# Mutating a nanobody against a type II secretion protein E domain

The starting design was a 119-residue nanobody, modelled against a type II secretion system protein E domain-containing protein from Gammaproteobacteria.

Target sequence: MILLGELRDSETIRGVNRGGDRALVMATLHTRGAAPAVERLIDVFPAEEKDQVRSQLAGSLCAVLAQKLLPARQGGRVALYELLVNTPAVANLIREGKVHQLPGVMQTGMQAGMLTFTQSFQQRVAAGAL

Starting nanobody: EVQLVESGGGVVQPGGSLRLSCAASGSTISDNLVAWYRQAPGKQRELVALITLGDGTFSADSVKGRFTISRVNAKDTVYLQMNSLRPEDTALYYCYMLAKVRGVWYAYWGQGTLVTVSS

Predicted starting complex, target first:
Amino acid sequence: MILLGELRDSETIRGVNRGGDRALVMATLHTRGAAPAVERLIDVFPAEEKDQVRSQLAGSLCAVLAQKLLPARQGGRVALYELLVNTPAVANLIREGKVHQLPGVMQTGMQAGMLTFTQSFQQRVAAGAL
Amino acid sequence: EVQLVESGGGVVQPGGSLRLSCAASGSTISDNLVAWYRQAPGKQRELVALITLGDGTFSADSVKGRFTISRVNAKDTVYLQMNSLRPEDTALYYCYMLAKVRGVWYAYWGQGTLVTVSS
């Protein structure tokens, strides 16, 4: 909840402070994906605060859901989804400022419920929507 | 320790409705992210709907307007209301929960409940 209203574009962060130490960061309608959303969230803070923000985010993030809209084969729009889940591996990358390595972890993270735009695209093609 | 149990699957005609339920043991659903995934034969598992810790909900475009995810904290249960069912909705539906255990997020899956939409 601390970070709500810090972003001004198509990114939406929703947090819930239940039990005192939980926050959910969720970015919707973001065309660049989950890793850029995490990077932008950190980048809105002054340089001297970024290490603390990374540590706080690594401990409190639950998941990031990103959406991208593409033209459908039959007209209209089709949504693609990307889900980043804050597993220990993801939390360590965030804490260390290595958010550029998140796409690789998501690519192999289906067991943790992660989904990339590439995988979502493949699902839409298989369903005939793209 | 943490176990998710789905129920409510079955056979239904096109246009019909079903309500799936997901309950947890060894943890609580009320404070966690919960989602429904589905996997049709020969297809990859896909996200269907998701409910956040703050009760924000999302549905995949393929089911938007037809499926609604909800949580009833008093019953510690998450539901997937499926309306206007189509043959392409036929799949094994899995409950998924992302829960924080001793400061660390872990992903948990149910065994799935089968939904068949056919005449």
């Amino acid at each position: 909840m601390i970070l709500l209203g810090e972003l001004r574009d198509s990114e939406t962060i929703r947090g819930v402070n239940r039990g005192g130490d939980r926050a959910l960061v969720m970015a919707t309608l973001h065309t660049r994906g989950a890793a850029p959303a995490v990077e932008r969230l950190i980048d809105v803070f002054p340089a001297e605060e970024k290490d603390q923000v990374r540590s706080q985010l690594a401990g409190s993030l639950c998941a990031v859901l990103a959406q991208k809209l593409l033209p459908a084969r039959q007209g209209g729009r089709v949504a693609l989804y990307e889900l980043l889940v804050n597993t220990p591996a993801v939390a360590n990358l965030i804490r260390e400022g290595k958010v550029h390595q998140l796409p690789g972890v998501m690519q192999t993270g289906m067991q943790a419920g992660m989904l990339t735009f590439t995988q979502s695209f493949q699902q839409r093609v298989a369903a005939g929507a793209l | 320790e943490v176990q998710l149990v789905e129920s409510g699957g079955g056979v239904v005609q096109p246009g019909g409705s079903l309500r799936l339920s997901c309950a947890a043991s060894g943890s609580t659903i009320s404070d966690n992210l919960v989602a429904w995934y589905r996997q049709a034969p020969g297809k990859q598992r896909e996200l269907v709907a998701l409910i956040t810790l703050g009760d924000g909900t999302f549905s995949a475009d393929s089911v938007k307007g037809r499926f609604t995810i909800s949580r009833v904290n008093a019953k510690d249960t998450v539901y997937l209301q499926m309306n206007s069912l189509r043959p392409e909705d036929t799949a094994l539906y899995y409950c998924y929960m992302l829960a924080k255990v001793r400061g660390v997020w872990y992903a948990y899956w149910g065994q799935g409940t089968l939904v068949t939409v056919s005449s």

Residues are numbered sequentially along each chain, not by an antibody scheme. Every structure and outcome here is a model's prediction of the interface, and none was measured at the bench.

The nanobody engaged the target through both loops and framework. Its CDR3 reached the target's Gly59, Leu61, Cys62, Val85, Asn86, Pro88 and Ala112. Binder residues Tyr37, Tyr96 and Trp109 gathered around target Gly113, hydrogen bonding to the backbone there and just before it. On the CDR2 side, binder Leu53 and Phe58 lay against target Cys62 and Leu65, and framework Asp61 made a backbone hydrogen bond with target Tyr81.

## CDR3 and CDR2 around target Gly59, Leu65 and Val25

The first mutant was Lys100Arg. The binder's lysine had donated a hydrogen bond to the backbone of target Gly59. Predicted binding improved, and this became the best design so far. Arginine kept that bond and also reached the backbone of target Arg22, probably because its broad guanidinium group can bridge carbonyls that a single amine cannot.

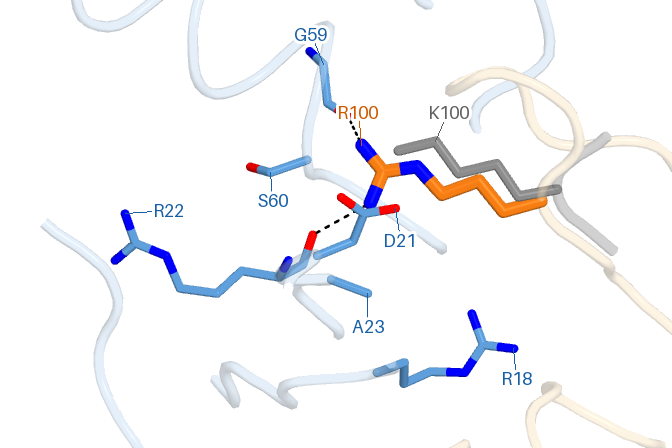
Lys100Arg near target Asp21, Arg22 and Gly59, with the old side chain gray, the new one orange and target residues blue. Dashes in these pictures mark polar contacts in a single prediction; the text counts only contacts that most of the models share.

Phe58Ile/Arg100Asp altered the binder's ring on target Leu65 and Tyr81, along with the newly added arginine. The mutant ranked far lower, and the model could not place it reliably. Aspartate cannot donate hydrogen bonds to carbonyls, and isoleucine offers no flat ring, so either loss could have been responsible.

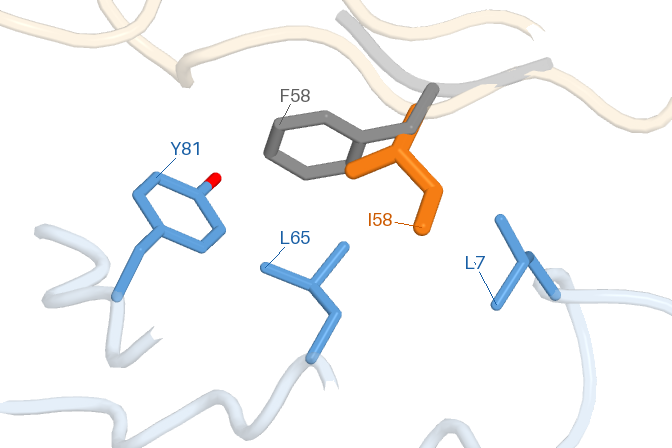
Phe58Ile overlaid on the earlier design's pose, beside target Leu7, Leu65 and Tyr81.

Thr52Ala trimmed a CDR2 residue resting on target Val25. Predicted binding was essentially unchanged, and threonine was retained. Alanine still touched Val25, suggesting that the contact needed neither the hydroxyl nor the extra bulk.

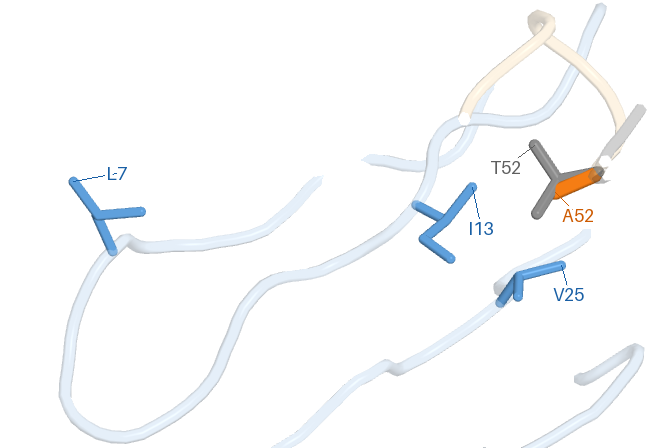
Thr52Ala with target Leu7, Ile13 and Val25.

## CDR3 between target Leu61 and Ala112

Trp105Asn/Ala107Pro changed two CDR3 residues. The tryptophan had hydrogen bonded to the backbone of target Leu61 and leaned on Cys62 and Asn86, while the alanine sat against target Ala112. This mutant was predicted to bind more tightly, and both mutations were carried forward alongside Arg100.

Asn105 bonded to the backbone of both Leu61 and Asn86, and Pro107 kept the Ala112 contact. Elsewhere, binder Asp31 settled against target Arg18, and binder Arg100 against target Ala23. An amide can both donate and accept hydrogen bonds, and proline may have stiffened the loop, but their contributions could not be separated.

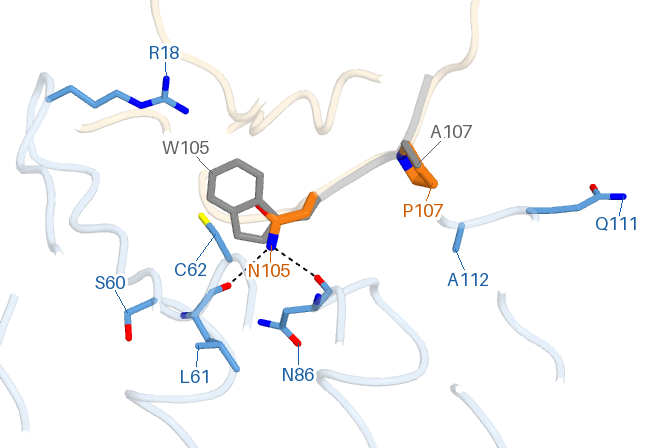
Trp105Asn and Ala107Pro among target Leu61, Cys62, Asn86 and Ala112.

## CDR1 and its neighbors across the interface

In Asp31Glu/Phe58Asp, the binder residues concerned were the aspartate that touched target Arg18 and made a backbone hydrogen bond with it, and the phenylalanine on target Leu65 and Tyr81. Predicted binding was reduced. Glu31 formed a salt bridge with Arg18 but lost the backbone bond, and Asp58 touched Leu65 without Tyr81. New contacts from binder Leu50 to Leu65 and binder Ser59 to Tyr81 did not compensate. Putting a carboxylate against a hydrophobic patch was a plausible cost.

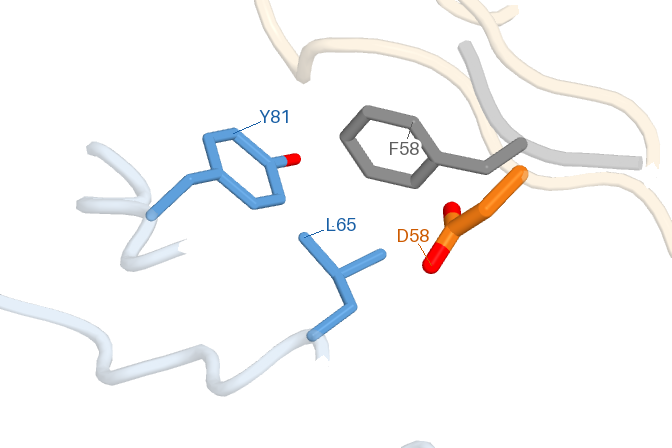
Phe58Asp next to target Leu65 and Tyr81.

Leu33Phe/Tyr96Asp combined a binder leucine that only grazed target Ala63 with the tyrosine that covered target Ala112 and Gly113 and bonded to the Ala112 backbone. The result ranked far lower, with no dependable pose. Aspartate probably could not replace the ring or its hydrogen bond, although the larger Phe33 may also have crowded the interface.

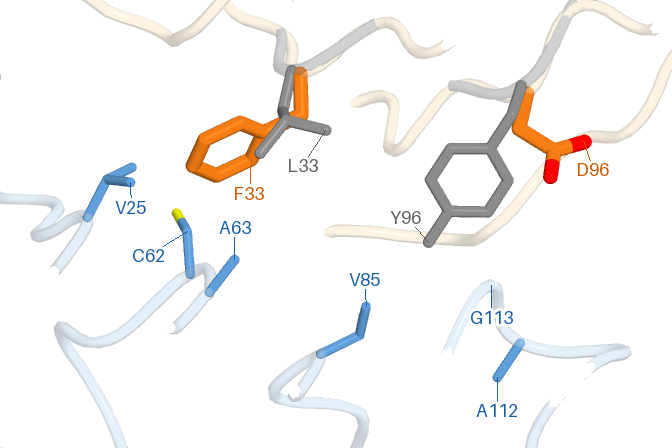
Tyr96Asp and Leu33Phe on the earlier design's pose, with target Ala63, Val85, Ala112 and Gly113.

Asn32Gln lengthened a CDR1 side chain that just brushed target Arg18. The ranking held about level, and the mutation was set aside. Glutamine made equally little contact, as might be expected at the rim of an interface.

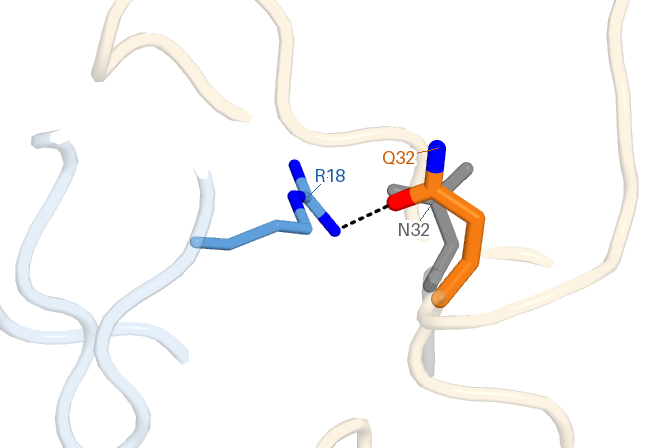
Asn32Gln beside target Arg18.

## The target's Val85–Pro88 and Leu65–Tyr81 patches

Leu98Ala/Asn105Asp replaced the binder's leucine on target Val85 and its amide between target Leu61 and Asn86. Predicted binding fell sharply, and no trustworthy complex emerged. Alanine may have left a gap over Val85. Aspartate has nearly the shape of asparagine but lacks its donor group, and its charge would likely be repelled by backbone carbonyls.

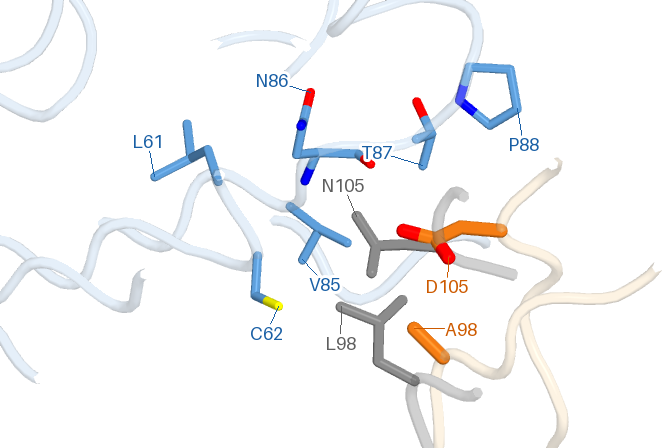
Asn105Asp and Leu98Ala laid onto the earlier design's pose, near target Leu61, Val85 and Asn86.

Phe58Arg/Asn105Ile again changed the binder's ring on target Leu65 and Tyr81 and its link to the target's Leu61 and Asn86 backbone. This mutant also ranked far below the best design so far, and its placement was uncertain. It put a charge at a hydrophobic contact and a hydrocarbon at a polar one, and both mismatches may have counted.

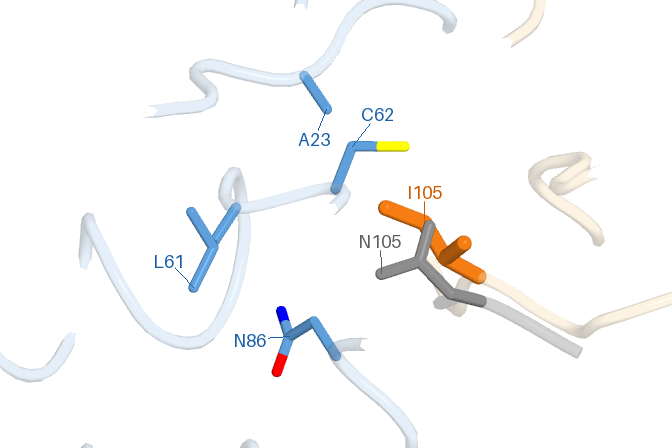
Asn105Ile with target Ala23, Leu61, Cys62 and Asn86.

Ser59His enlarged a CDR2 residue in marginal contact with target Tyr81. There was no appreciable change in predicted binding, so serine stayed. Histidine likewise only skimmed Tyr81, and its ring apparently found nothing more to engage.

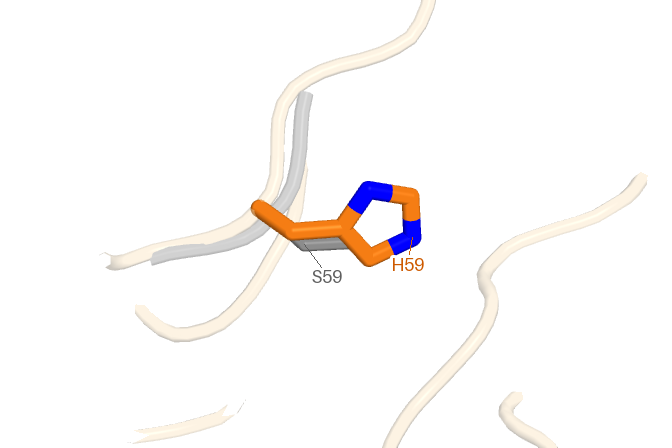
Ser59His, with no target residue close enough to be drawn.

Asn105Asp/Tyr106Val paired the binder's bridge between target Leu61 and Asn86 with the neighboring tyrosine, which lightly touched target Pro88. The mutant was predicted to bind far more weakly. It adopted a different pose, in which Asp105 formed a salt bridge with target Lys68 and Val106 had no consistent partner. The shift suggested that the original site no longer suited the loop, and showed that a new salt bridge need not mean a better design.

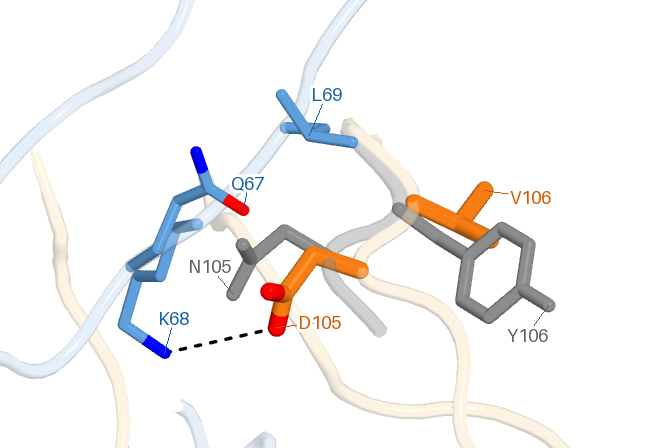
Asn105Asp and Tyr106Val, with the old binder laid onto the new pose, near target Gln67, Lys68 and Leu69.

## The target's Ala112–Gly113 segment

Tyr96Trp exchanged the binder's aromatic residue over target Ala112 and Gly113 for a larger one. It ranked about the same and was not adopted. Tryptophan preserved the hydrogen bond to the Ala112 backbone and rested on target Val85 and Gly113. However, binder Asp31 and Arg100 lost their packing on target Arg18 and Ala23, and Arg100 came near the like charge of target Arg22. Either ring seemed adequate, perhaps because both carry a hydrogen bond donor.

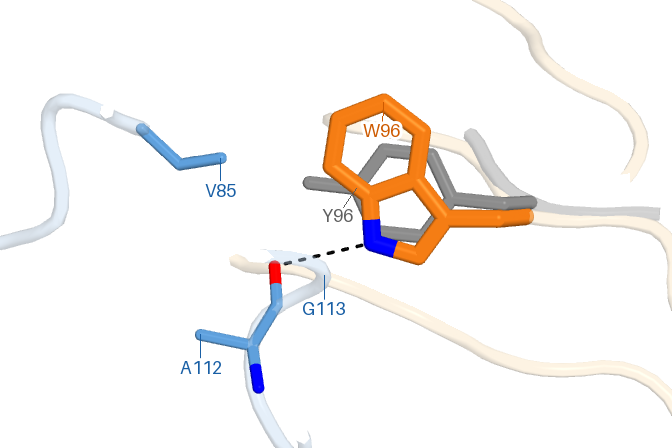
Tyr96Trp against target Val85, Ala112 and Gly113.

Gly54Ile/Tyr96Ile changed that same tyrosine and a CDR2 glycine that grazed target Val16. Predicted binding was greatly reduced. Ile54 found no stable contact, and Ile96 scarcely reached Ala112 and Gly113. The framework contacts also rearranged: binder Tyr37 lost its packing on Gly113, Arg45 moved from target Gln123 to Met110, and binder Gln44 bonded to target Gln122. Losing the ring and its donor probably loosened this region, though replacing a flexible glycine may have hurt too.

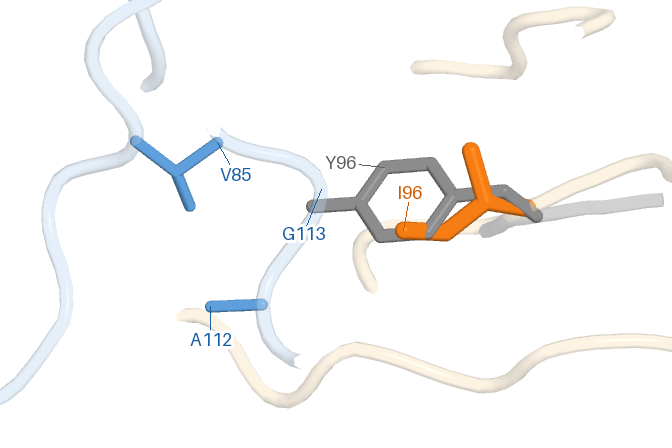
Tyr96Ile facing target Val85, Ala112 and Gly113.

Val104Phe/Pro107Lys altered the binder's compact contacts with target Pro88 and Ala112, respectively. It ranked far lower, and the model gave no reliable pose. Both replacements were larger, and lysine added charge while removing proline's rigidity, so crowding or a changed loop shape were possible causes.

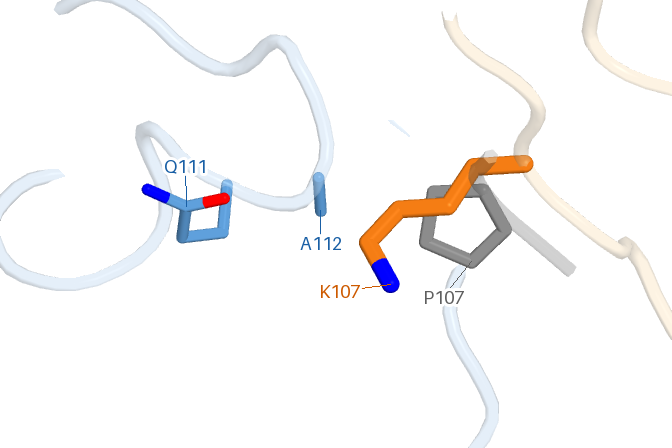
Pro107Lys near target Gln111 and Ala112.

## The CDR2 loop and the Leu61–Asn86 backbone site

Gly56Leu added a side chain where the binder had only brushed target Arg14. Predicted binding stayed much the same, and glycine was kept. Leucine made no persistent contact, so it presumably had little to pack against.

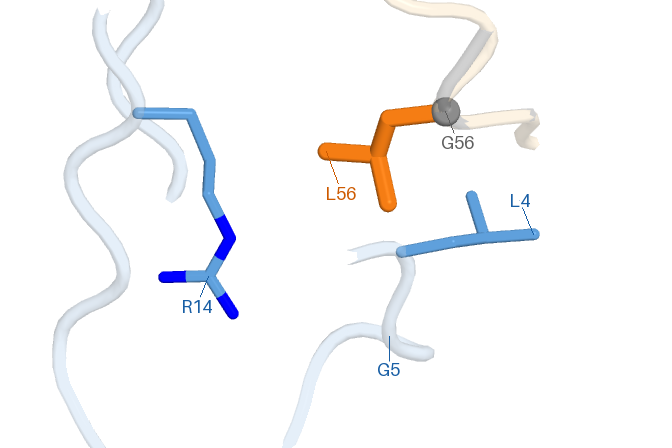
Gly56Leu with target Leu4, Gly5 and Arg14.

Thr52Ser/Leu53Pro changed the binder's threonine on target Val25 and its leucine on target Val16, Val25 and Cys62. The mutant ranked roughly level with the best design so far and did not replace it. Ser52 now touched target Met1 and Leu24, Pro53 touched target Arg22 and Cys62, and binder Tyr106 settled on target Pro88. Binder Asp31 and Arg100 again lost their packing on target Arg18 and Ala23. The gains and losses apparently balanced.

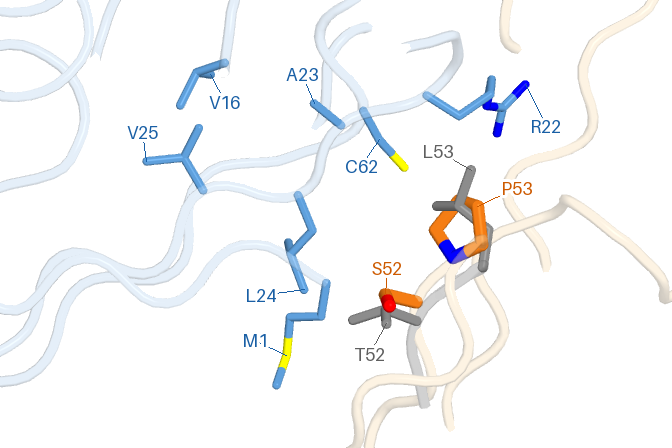
Leu53Pro and Thr52Ser among target Met1, Val16, Arg22, Leu24, Val25 and Cys62.

Asn105Val changed only the binder's amide bonded to the backbone of target Leu61 and Asn86. The mutant was predicted to bind more weakly. Valine made just glancing contacts around that site. Binder Arg100 gained bonds to the backbone of target Ser60 and Leu61 but lost its contact with target Ala23, while binder Asp31 and Leu53 lost their packing on target Arg18 and Val16. With no other mutation present, this was the clearest evidence that position 105 benefited from hydrogen bonding.

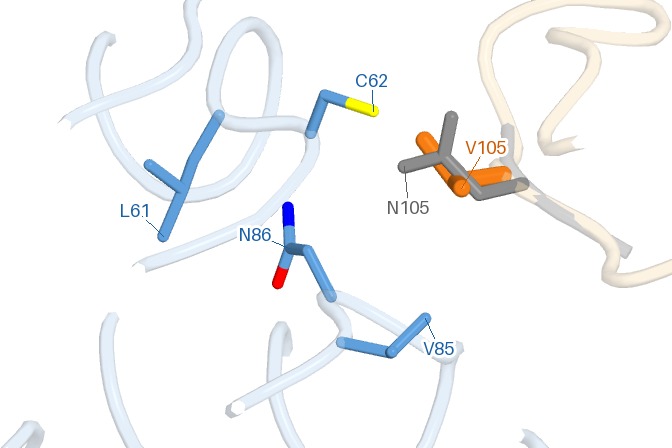
Asn105Val beside target Leu61, Cys62, Val85 and Asn86.

## What this target favors in a binder

The best design overall was Lys100Arg/Trp105Asn/Ala107Pro, which ranked far above the start and had a confidently predicted interface.

Final nanobody: EVQLVESGGGVVQPGGSLRLSCAASGSTISDNLVAWYRQAPGKQRELVALITLGDGTFSADSVKGRFTISRVNAKDTVYLQMNSLRPEDTALYYCYMLARVRGVNYPYWGQGTLVTVSS

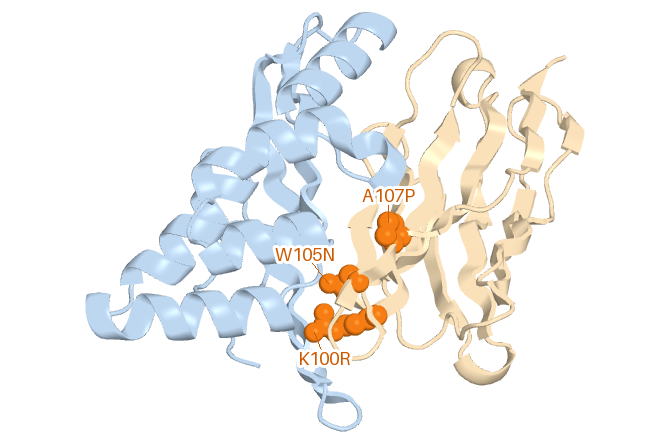
The final complex, with the target pale blue, the binder pale orange and side chains that differ from the start as orange spheres.

The predictions favored hydrogen bond donors aimed at the target's exposed backbone. Binder position 100 did best with arginine, which reached the backbone of target Arg22 and Gly59 and, in the final model, formed a salt bridge with target Asp21 despite the nearby charge of Arg18. Position 105 favored a small neutral amide between target Leu61 and Asn86. Position 96 accepted tyrosine or tryptophan at target Ala112 and Gly113, supported by binder Tyr37 and Trp109.

Nonpolar contacts completed the modelled interface: binder Phe58 on target Leu65 and Tyr81, Leu98 on Val85, Val104 on Pro88 and Pro107 on Ala112. Evidence for these came only from paired mutations and was less certain. Binder positions 32, 52, 53, 56 and 59 tolerated the substitutions tried, without predicted gain.

The predictions argued against a hydrocarbon side chain at binder position 105. Subject to the same doubt about paired mutations, they also disfavored aspartate at 96, 100 or 105, removing the rings at 58 or 96, shrinking 98, and enlarging 104 and 107.